User: The patch of target this nanobody covers is mostly the greasy face of a β-sheet, with polar and charged loops along its edge. The target is a DUF3718 domain-containing protein from Silicimonas sp., and I'd like to learn what makes a binder better against it. Here are the two chains.
Target: MKIETAALVAMSVLATDALAESPAQPLRGLFCASEAHLDAALIRYQAGENMAVILAQLNEFEQVCTLADRISYIVTAPIALGRAGSSGPFKYRAILVAVQVGANLRQIEPPVAVFFFREMPIENAAMET
Starting nanobody: QVQLVESGGGLVQAGGSLRLSCAVSGRTPNVFLSGWFRQAPGKEREFVATIQHALGIPLYADSVKGRFTISRDTAKNMVFLQMNSLKIEDTALYYCAVDTNLDLEGPDSPGVYNYWGQGTQVTVSS

This is the structural model for those sequences.
């Protein structure tokens, strides 16, 4: 029962004030340390390049993006950053609070800001101000 | 291709601190995960901590959470484990390990890591 505690407590605490926040969400896919690295990845992605090749090239000199393929990243407070170009995927910034590894939920401390994209918009994401 | 050398082990009294270091050489841009595992005599290798390089995500075993801190120095290609409030049950051979594959499945599993150091002994006395 310890798996749910940290994430649920964070969800409860975050939902108590002026703006309701989205509940924690399990996500997979590409995650980058900055919007600039995400944008570099998206240029190649929109050109049709394979994700593994994109990652190898972006990470050639320093690891800057990762693929959450067989684990899930539990994020909260997603903020919409707009589309990649005029018609590309939707970009987001969120707070990574836990990682789901098989049956185990492992809390991340301190939480980490992450940048990712989705082909479909995330409902109820806050807009960047 | 990747070589790991641990240091910083030794004898320390319970309640004390040690800092383990792992020098990572070779093709370091390909390292996705760095981790620490430990093995006491007659026991299986146990997950201690891991750090994911791209996002700096640390994960800890429950038995060490709050007492141990994993970190890395990208410029020096080093990984560290700061161990505070040491207990007798922390006595073990500590291994540094890295994963150079794109597969991040089970970062707390020894099977994910494809390069290992020789280990450094930590002995906690009463």
């Amino acid at each position: 029962m310890k798996i749910e505690t940290a994430a649920l407590v964070a969800m409860s605490v975050l939902a108590t004030d002026a703006l309701a926040e989205s509940p924690a969400q399990p996500l997979r896919g590409l995650f980058c340390a900055s919007e600039a690295h995400l944008d570099a990845a998206l240029i190649r992605y929109q050109a049709g390049e394979n994700m593994a090749v994109i990652l190898a090239q972006l990470n050639e000199f320093e690891q800057v993006c990762t693929l959450a393929d067989r684990i899930s990243y539990i994020v909260t407070a997603p903020i919409a950053l707009g589309r990649a170009g005029s018609s590309g995927p939707f970009k987001y910034r969120a707070i990574l609070v836990a990682v789901q590894v098989g049956a185990n939920l492992r809390q991340i401390e301190p939480p980490v800001a992450v940048f990712f994209f989705r082909e479909m918009p995330i409902e109820n994401a806050a807009m960047e101000t | 291709q990747v070589q790991l050398v641990e240091s910083g082990g030794g004898l320390v009294q319970a309640g004390g601190s040690l800092r383990l270091s792992c020098a990572v050489s070779g093709r370091t841009p390909n390292v996705f995960l760095s981790g620490w595992f430990r093995q006491a005599p007659g026991k299986e290798r146990e997950f201690v901590a891991t750090i994911q390089h791209a996002l700096g995500i640390p994960l800890y075993a429950d038995s060490v959470k709050g007492r141990f801190t994993i970190s890395r120095d990208t410029a020096k290609n080093m990984v560290f484990l700061q161990m505070n409030s040491l207990k007798i049950e922390d006595t073990a051979l500590y291994y540094c390990a890295v994963d150079t594959n794109l597969d991040l499945e089970g970062p707390d599993s020894p099977g994910v890591y494809n390069y290992w150091g020789q280990g450094t002994q930590v002995t906690v006395s009463s």
How does the starting design sit on that surface?

Reply: Residues are numbered sequentially along each chain, not by an antibody scheme. The binder's CDR2 does much of the work: Leu55 lies among the target's Phe31, Cys32, Ala33, Thr66, Tyr73 and Val114, and Ile57 reaches the target's Tyr73, Leu96 and Ile108. In CDR3, Asp103 and Asp108 form salt bridges with the target's Arg70 and Arg106. These structures and outcomes are all computed from predicted interfaces; nothing here has been measured.

User: Take I57L/E105R first. What does that do?

Reply: Ile57 sits in the greasy CDR2 contact, while Glu105 in CDR3 only grazes the target's Arg70 and Ile71. The pair is predicted to be strongly deleterious, and the model finds no settled pose, so there are no new contacts to read. One plausible factor is that Arg105 puts positive charge near the target's Arg70, but the swaps aren't separated.

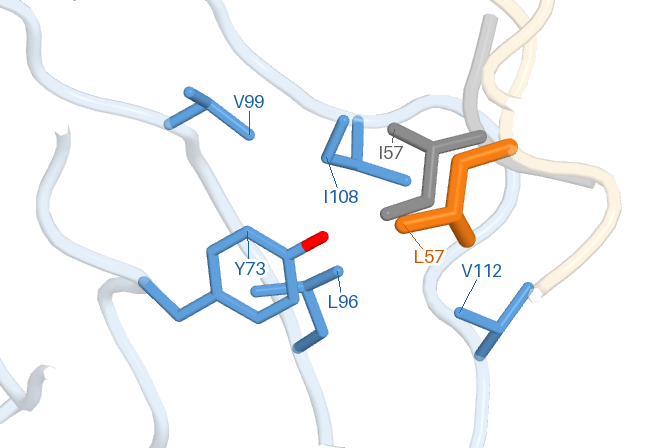
I57L in close-up, with the old side chain gray, the new one orange and target residues Tyr73, Leu96, Val99, Ile108 and Val112 blue. These views use one predicted model apiece and draw its polar contacts as dashes; the text follows the consensus of the predictions, so the two can differ.

User: And A54N/E105W, on the same starting design?

Reply: Ala54 is a small CDR2 residue against the target's Gln63, Val64 and Cys65; Glu105 is the same lightly placed CDR3 residue as before. Computed binding goes far down, again without a reliable pose. Both new side chains are larger, so crowding is a reasonable guess, though either swap could be responsible.

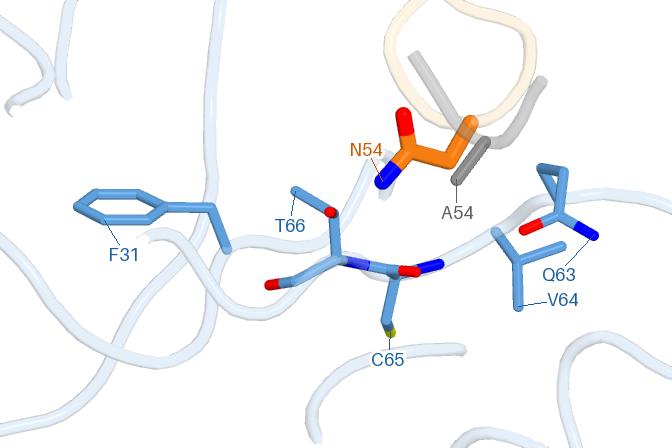
A54N beside target residues Phe31, Gln63, Val64, Cys65 and Thr66.

User: What about L55Y/L102V?

Reply: Leu55 is the central greasy contact of CDR2. Leu102, in CDR3, makes only slight contact with the binder's own Ala52. This design is expected to be a much weaker binder, and its pose can't be trusted. Tyrosine is bulkier than leucine and carries a polar hydroxyl, which may suit the space around Leu55 poorly, but L102V could contribute.

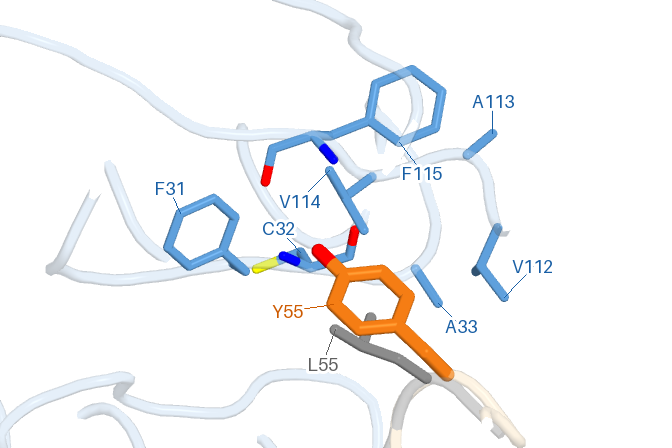
L55Y, laid onto the earlier design's pose, near target residues Phe31, Cys32, Ala33, Val112, Ala113, Val114 and Phe115.

User: A54V/D108E looks gentler. How does it fare?

Reply: Ala54 touches the target's Gln63, Val64 and Cys65, and Asp108 holds the salt bridge to the target's Arg106. Predicted affinity falls sharply, with no dependable pose to inspect. D108E keeps the negative charge but lengthens the side chain, and A54V adds bulk, so size may matter at one site or both.

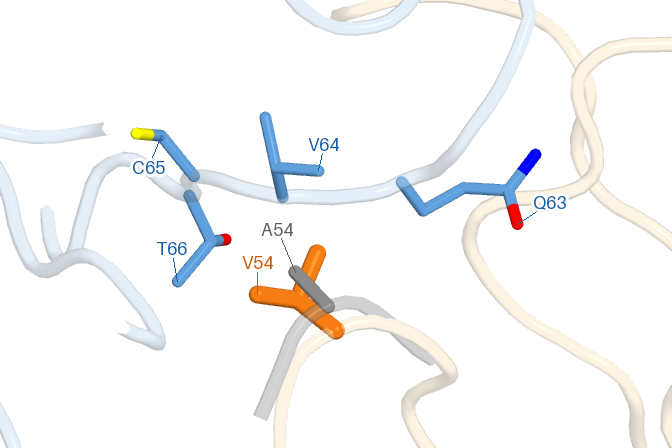
A54V beside target residues Gln63, Val64, Cys65 and Thr66.

User: Now P29S/P58R.

Reply: Pro29 in CDR1 pairs through its backbone with the target's Gln63, and Pro58 in CDR2 only skims Ile108 and Glu109. The pair is predicted to be highly beneficial and becomes the running best. Ser29 keeps the backbone bond, adds a side-chain hydrogen bond to the backbone of the target's Glu60, and rests on Phe61. Arg58 gains a backbone-to-backbone bond with Glu109. Both sites gain polar contacts, which may explain the rise, but the credit can't be divided.

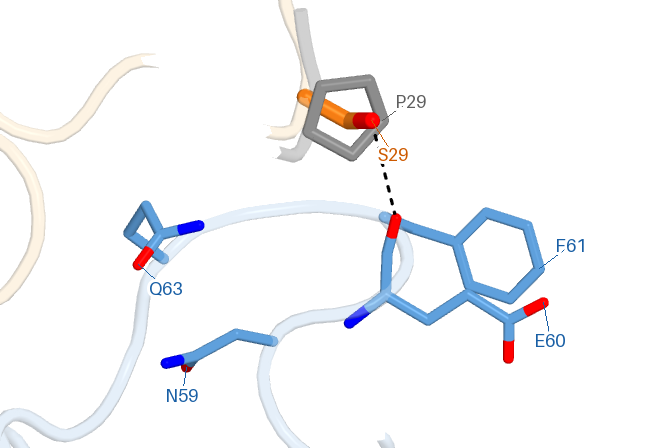
P29S beside target residues Asn59, Glu60, Phe61 and Gln63.

User: On top of that, V31K/H53N?

Reply: Val31 in CDR1 brushes the target's Gln63, and His53 in CDR2 lies against the same residue. The pair is computed to be unfavorable, so the running best stays. Lys31 actually gains contact with Gln63, including a backbone hydrogen bond, and Asn53 still rests on it. Elsewhere, Leu55 loses the target's Tyr73. That lost greasy contact may count, but the contacts don't fully explain the drop.

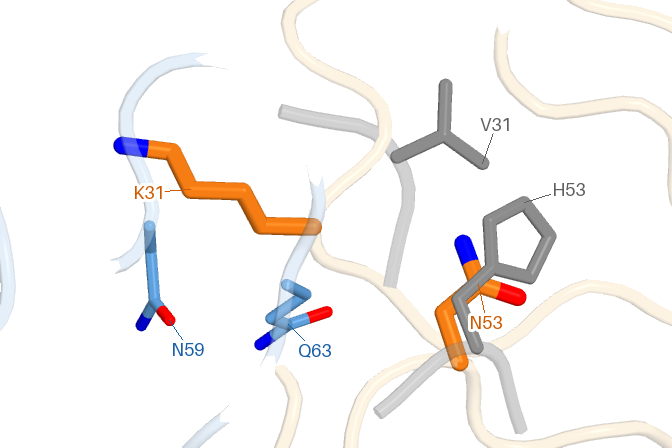
V31K and H53N beside target residues Asn59 and Gln63.

User: Try P107A by itself.

Reply: Pro107 in CDR3 packs against the target's Val101. Trimmed to alanine, the design is expected to be a stronger binder and is the new running best. Ala107 itself touches Val101 less. Around it, Leu104 now reaches the target's Tyr73, and Phe47 and the backbone of Tyr60 engage Arg106, while Ser29 loses its contacts with Glu60 and Phe61 and Leu55 loses Tyr73. With gains and losses this mixed, the contacts don't settle why it improves.

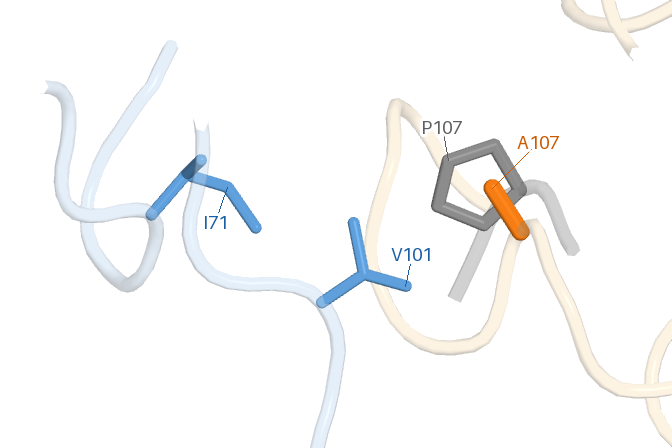
P107A beside target residues Ile71 and Val101.

User: What if the new arginine is reversed in charge, as R58D/D103P?

Reply: Arg58 holds its backbone bond with the target's Glu109, and Asp103 in CDR3 now hydrogen-bonds to the target's Thr66. The pair is predicted to be strongly deleterious. Asp58 finds a salt bridge with the target's Lys2 but gives up the bond to Glu109, and Pro103 keeps only faint contact with Thr66 and Leu67. Proline can't replace aspartate's side-chain hydrogen bonding, a likely part of the loss, though the two effects are entangled.

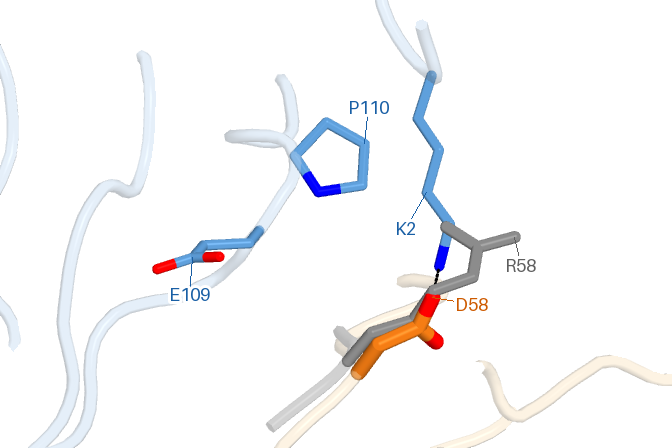
R58D near target residues Lys2, Glu109 and Pro110.

User: L59A/D108K next.

Reply: Leu59 in CDR2 packs on the target's Val99 and Ile108. Asp108 hydrogen-bonds to Asn104, lies against Val101, and pairs with the positive charge of Arg106. Computed binding goes far down, and no firm pose emerges. The swaps remove greasy bulk at one site and place lysine beside arginine at the other; either could hurt.

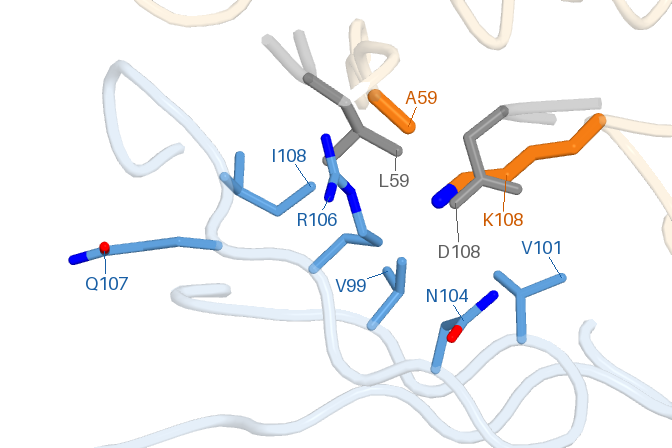
L59A and D108K among target residues Val99, Val101, Asn104, Arg106, Gln107 and Ile108.

User: Does F32K matter, swapping an aromatic for a charge?

Reply: Phe32 in CDR1 lies against the target's Gln63. The swap is predicted to be neutral, so it isn't carried forward. Lys32 barely meets Gln63, yet Leu55 regains Tyr73 and Gln52 hydrogen-bonds to that same tyrosine, while contacts by Tyr60, Thr74 and Asp108 drop away. Gains and losses may simply balance; the aromatic ring doesn't look essential here.

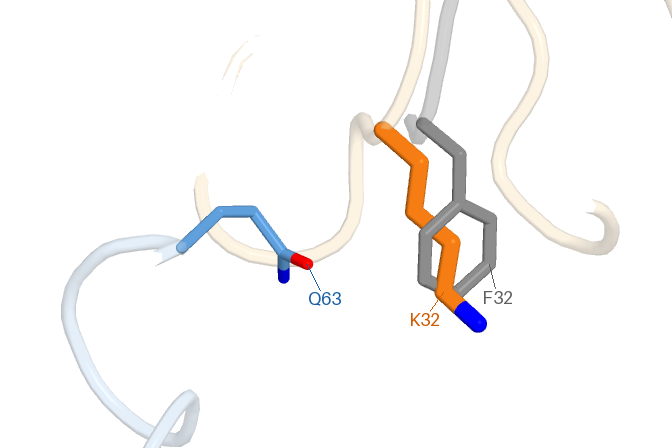
F32K beside target residue Gln63.

User: L59N/D103Y?

Reply: This returns to Leu59, against Val99 and Ile108, and to Asp103, bonded to the target's Thr66. The design is expected to be a far weaker binder, with no pose worth interpreting. Asparagine is a polar stand-in for a greasy side chain, which fits poorly with Val99 and Ile108, but D103Y also changes charge and size.

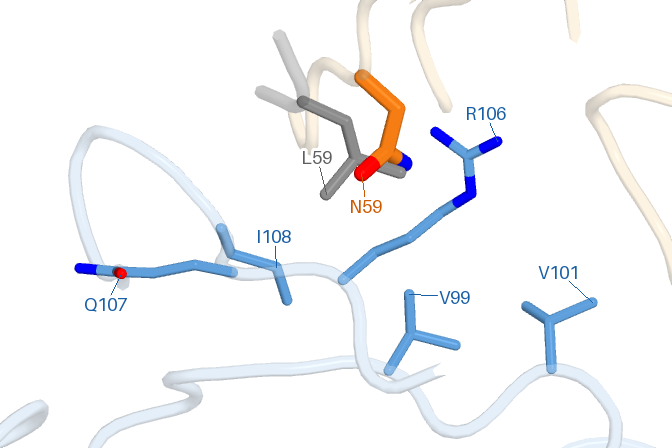
L59N among target residues Val99, Val101, Arg106, Gln107 and Ile108.

User: And G106D, adding a charge in CDR3?

Reply: Gly106 has only marginal contact with the target's Val101. The outcome is predicted to be neutral, and the running best stands. Asp106 touches Val101 just as lightly, with no other change in contacts, so this spot appears to have little influence.

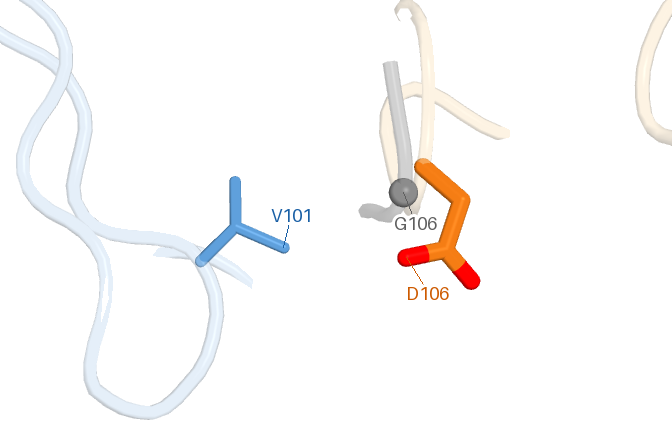
G106D beside target residue Val101.

User: R58K/L59S keeps the positive charge at 58. Is that enough?

Reply: Arg58 shares a backbone bond with Glu109, and Leu59 packs on Val99 and Ile108. The pair is computed to be highly unfavorable. Lys58 only skims Ile108, Glu109 and Pro110, without the backbone bond, while Ser59 merely grazes Arg106. Losing leucine's greasy bulk is a likely contributor, though R58K may share the blame.

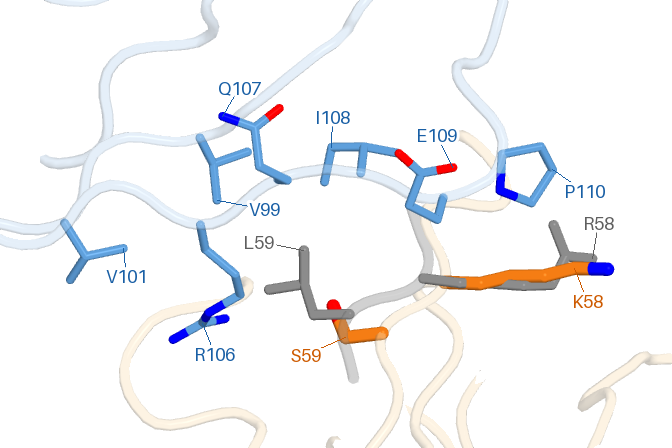
R58K and L59S among target residues Val99, Val101, Arg106, Gln107, Ile108, Glu109 and Pro110.

User: What does Q52L do alone?

Reply: Gln52 in CDR2 lightly touches the target's Thr66. Predicted affinity falls. Leu52 keeps no lasting contact with the target, Leu55 loses Ala33, and Leu104 loses Tyr73. Leucine can't hydrogen-bond through its side chain as glutamine can, which may make it a poorer neighbor for Thr66.

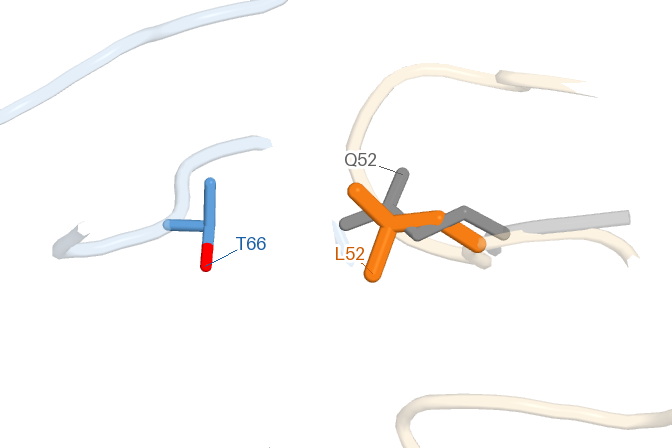
Q52L beside target residue Thr66.

User: S29N/L55N puts a polar residue in the greasy center. What happens?

Reply: Ser29 holds its backbone bond to Gln63, and Leu55 packs on Phe31, Cys32, Ala33, Thr66 and Val114. Surprisingly, perhaps, the pair is predicted to be neutral. Asn55 still rests on Phe31 and hydrogen-bonds to the backbone of Cys32 and to Thr66. Asn29 keeps the Gln63 bond, adds one to the backbone of Glu60, and meets Phe61. New hydrogen bonds may offset the lost greasy packing.

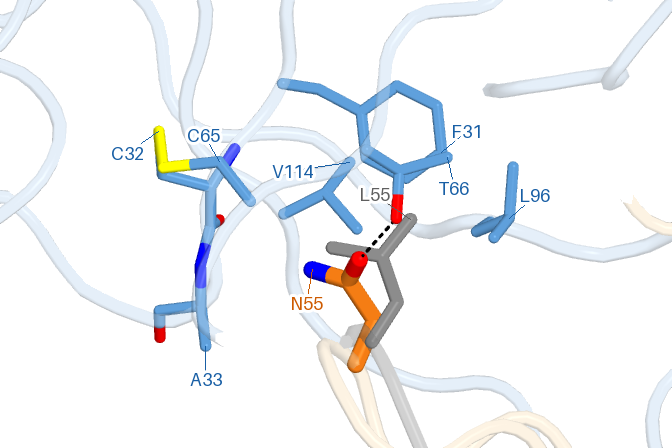
L55N among target residues Phe31, Cys32, Ala33, Cys65, Thr66, Leu96 and Val114.

User: D108M removes the charge outright. How does it do?

Reply: Asp108 has its salt bridge to Arg106, a hydrogen bond to Asn104 and contact with Val101. Even so, predicted binding is about unchanged, and the swap isn't kept. Met108 still packs on Arg106. Ser29 regains Glu60 and Phe61, while Arg58 loses its bond with Glu109. Methionine's contact with Arg106 may partly make up for the missing charge, so the salt bridge doesn't look indispensable.

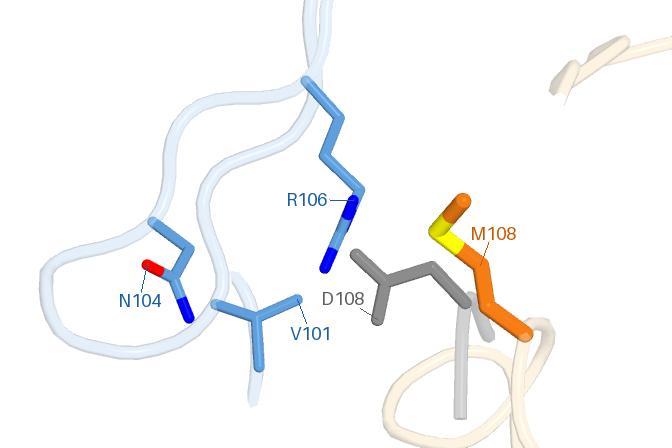
D108M beside target residues Val101, Asn104 and Arg106.

User: A54L tests that small position on its own, then?

Reply: It does. Ala54 currently packs on Gln63 and Cys65. The swap is predicted to be deleterious. Leu54 touches more of the target, adding Asn59 and Thr66, but Leu55 loses Val114 and the backbone of Tyr60 loses Arg106. The extra bulk probably disturbs its surroundings more than its own contacts repay.

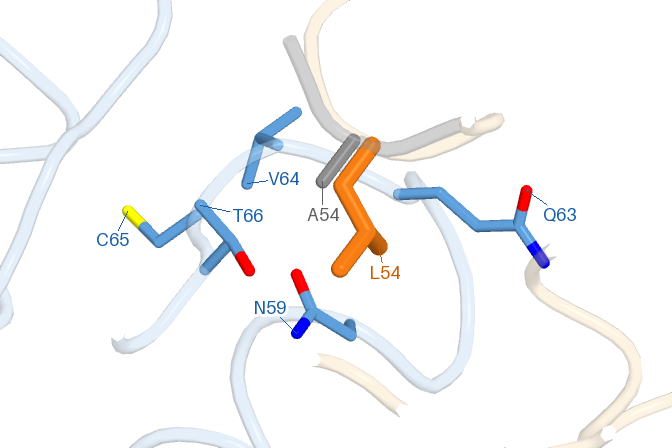
A54L among target residues Asn59, Gln63, Val64, Cys65 and Thr66.

User: And S29A/L104S?

Reply: Ser29 is bonded through its backbone to Gln63, and Leu104 in CDR3 packs on Tyr73. The pair is expected to be a weaker binder. Ala29 keeps the backbone bond and rests on Phe61, whereas Ser104 has only a faint touch on Ile71. Swapping a greasy side chain for a small polar one beside Tyr73 is the likelier cost, but the two aren't tested apart.

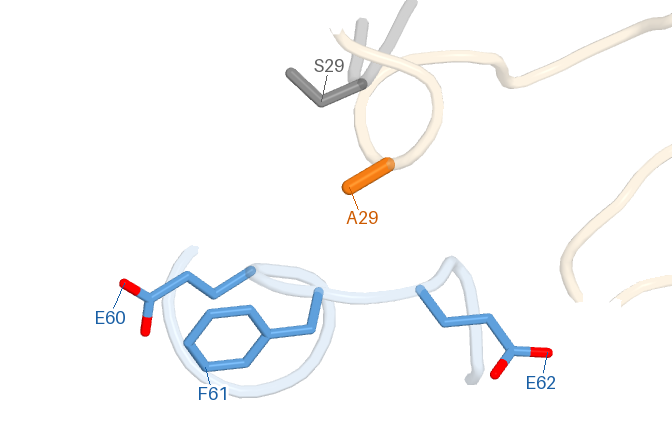
S29A beside target residues Glu60, Phe61 and Glu62.

User: So which design stands at the end?

Reply: The one carrying P29S, P58R and P107A, which is predicted to be a far stronger binder than the start.
Final nanobody: QVQLVESGGGLVQAGGSLRLSCAVSGRTSNVFLSGWFRQAPGKEREFVATIQHALGIRLYADSVKGRFTISRDTAKNMVFLQMNSLKIEDTALYYCAVDTNLDLEGADSPGVYNYWGQGTQVTVSS

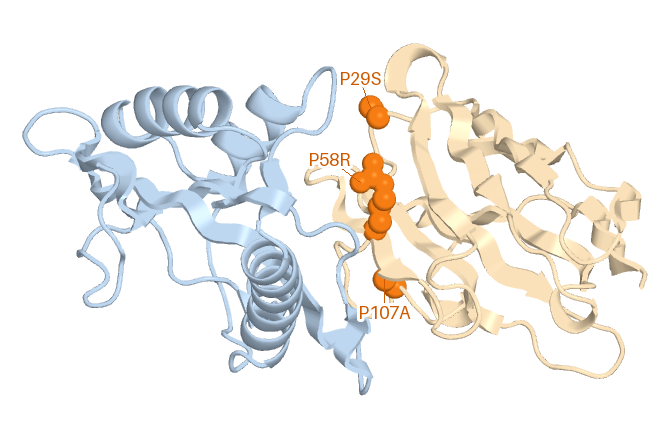
The whole final complex, with the target pale blue, the binder pale orange and the side chains that differ from the start shown as orange spheres.

User: What does this target want from a binder, then?

Reply: The predictions favor a CDR2 that fits closely over the sheet. Position 54 should stay small: leucine alone lowers predicted binding, and valine and asparagine fare badly in pairs. Position 59 seems to need greasy bulk against Val99 and Ile108, since alanine, asparagine and serine all sit in much weaker designs, though always with a second swap. Position 55 is more flexible: leucine packs well, asparagine is tolerated with S29N, and tyrosine appears in a poor pair. Glutamine is favored over leucine at 52.

At the edge, serine at 29 and arginine at 58 arrive together in the largest predicted gain, so their shares are unknown. In CDR3, alanine is favored over proline at 107, and leucine at 104 is worth keeping near Tyr73. Aspartate at 103 looks worth keeping too, since proline and tyrosine both come in poor pairs. At 108, aspartate and methionine are predicted to do equally well, while lysine and glutamate appear only in poor pairs. Positions 32 and 106 tolerate the single swaps tried.

What to avoid is extra bulk at 54, small or polar side chains at 59, and, more tentatively, positive charge facing Arg70 or Arg106.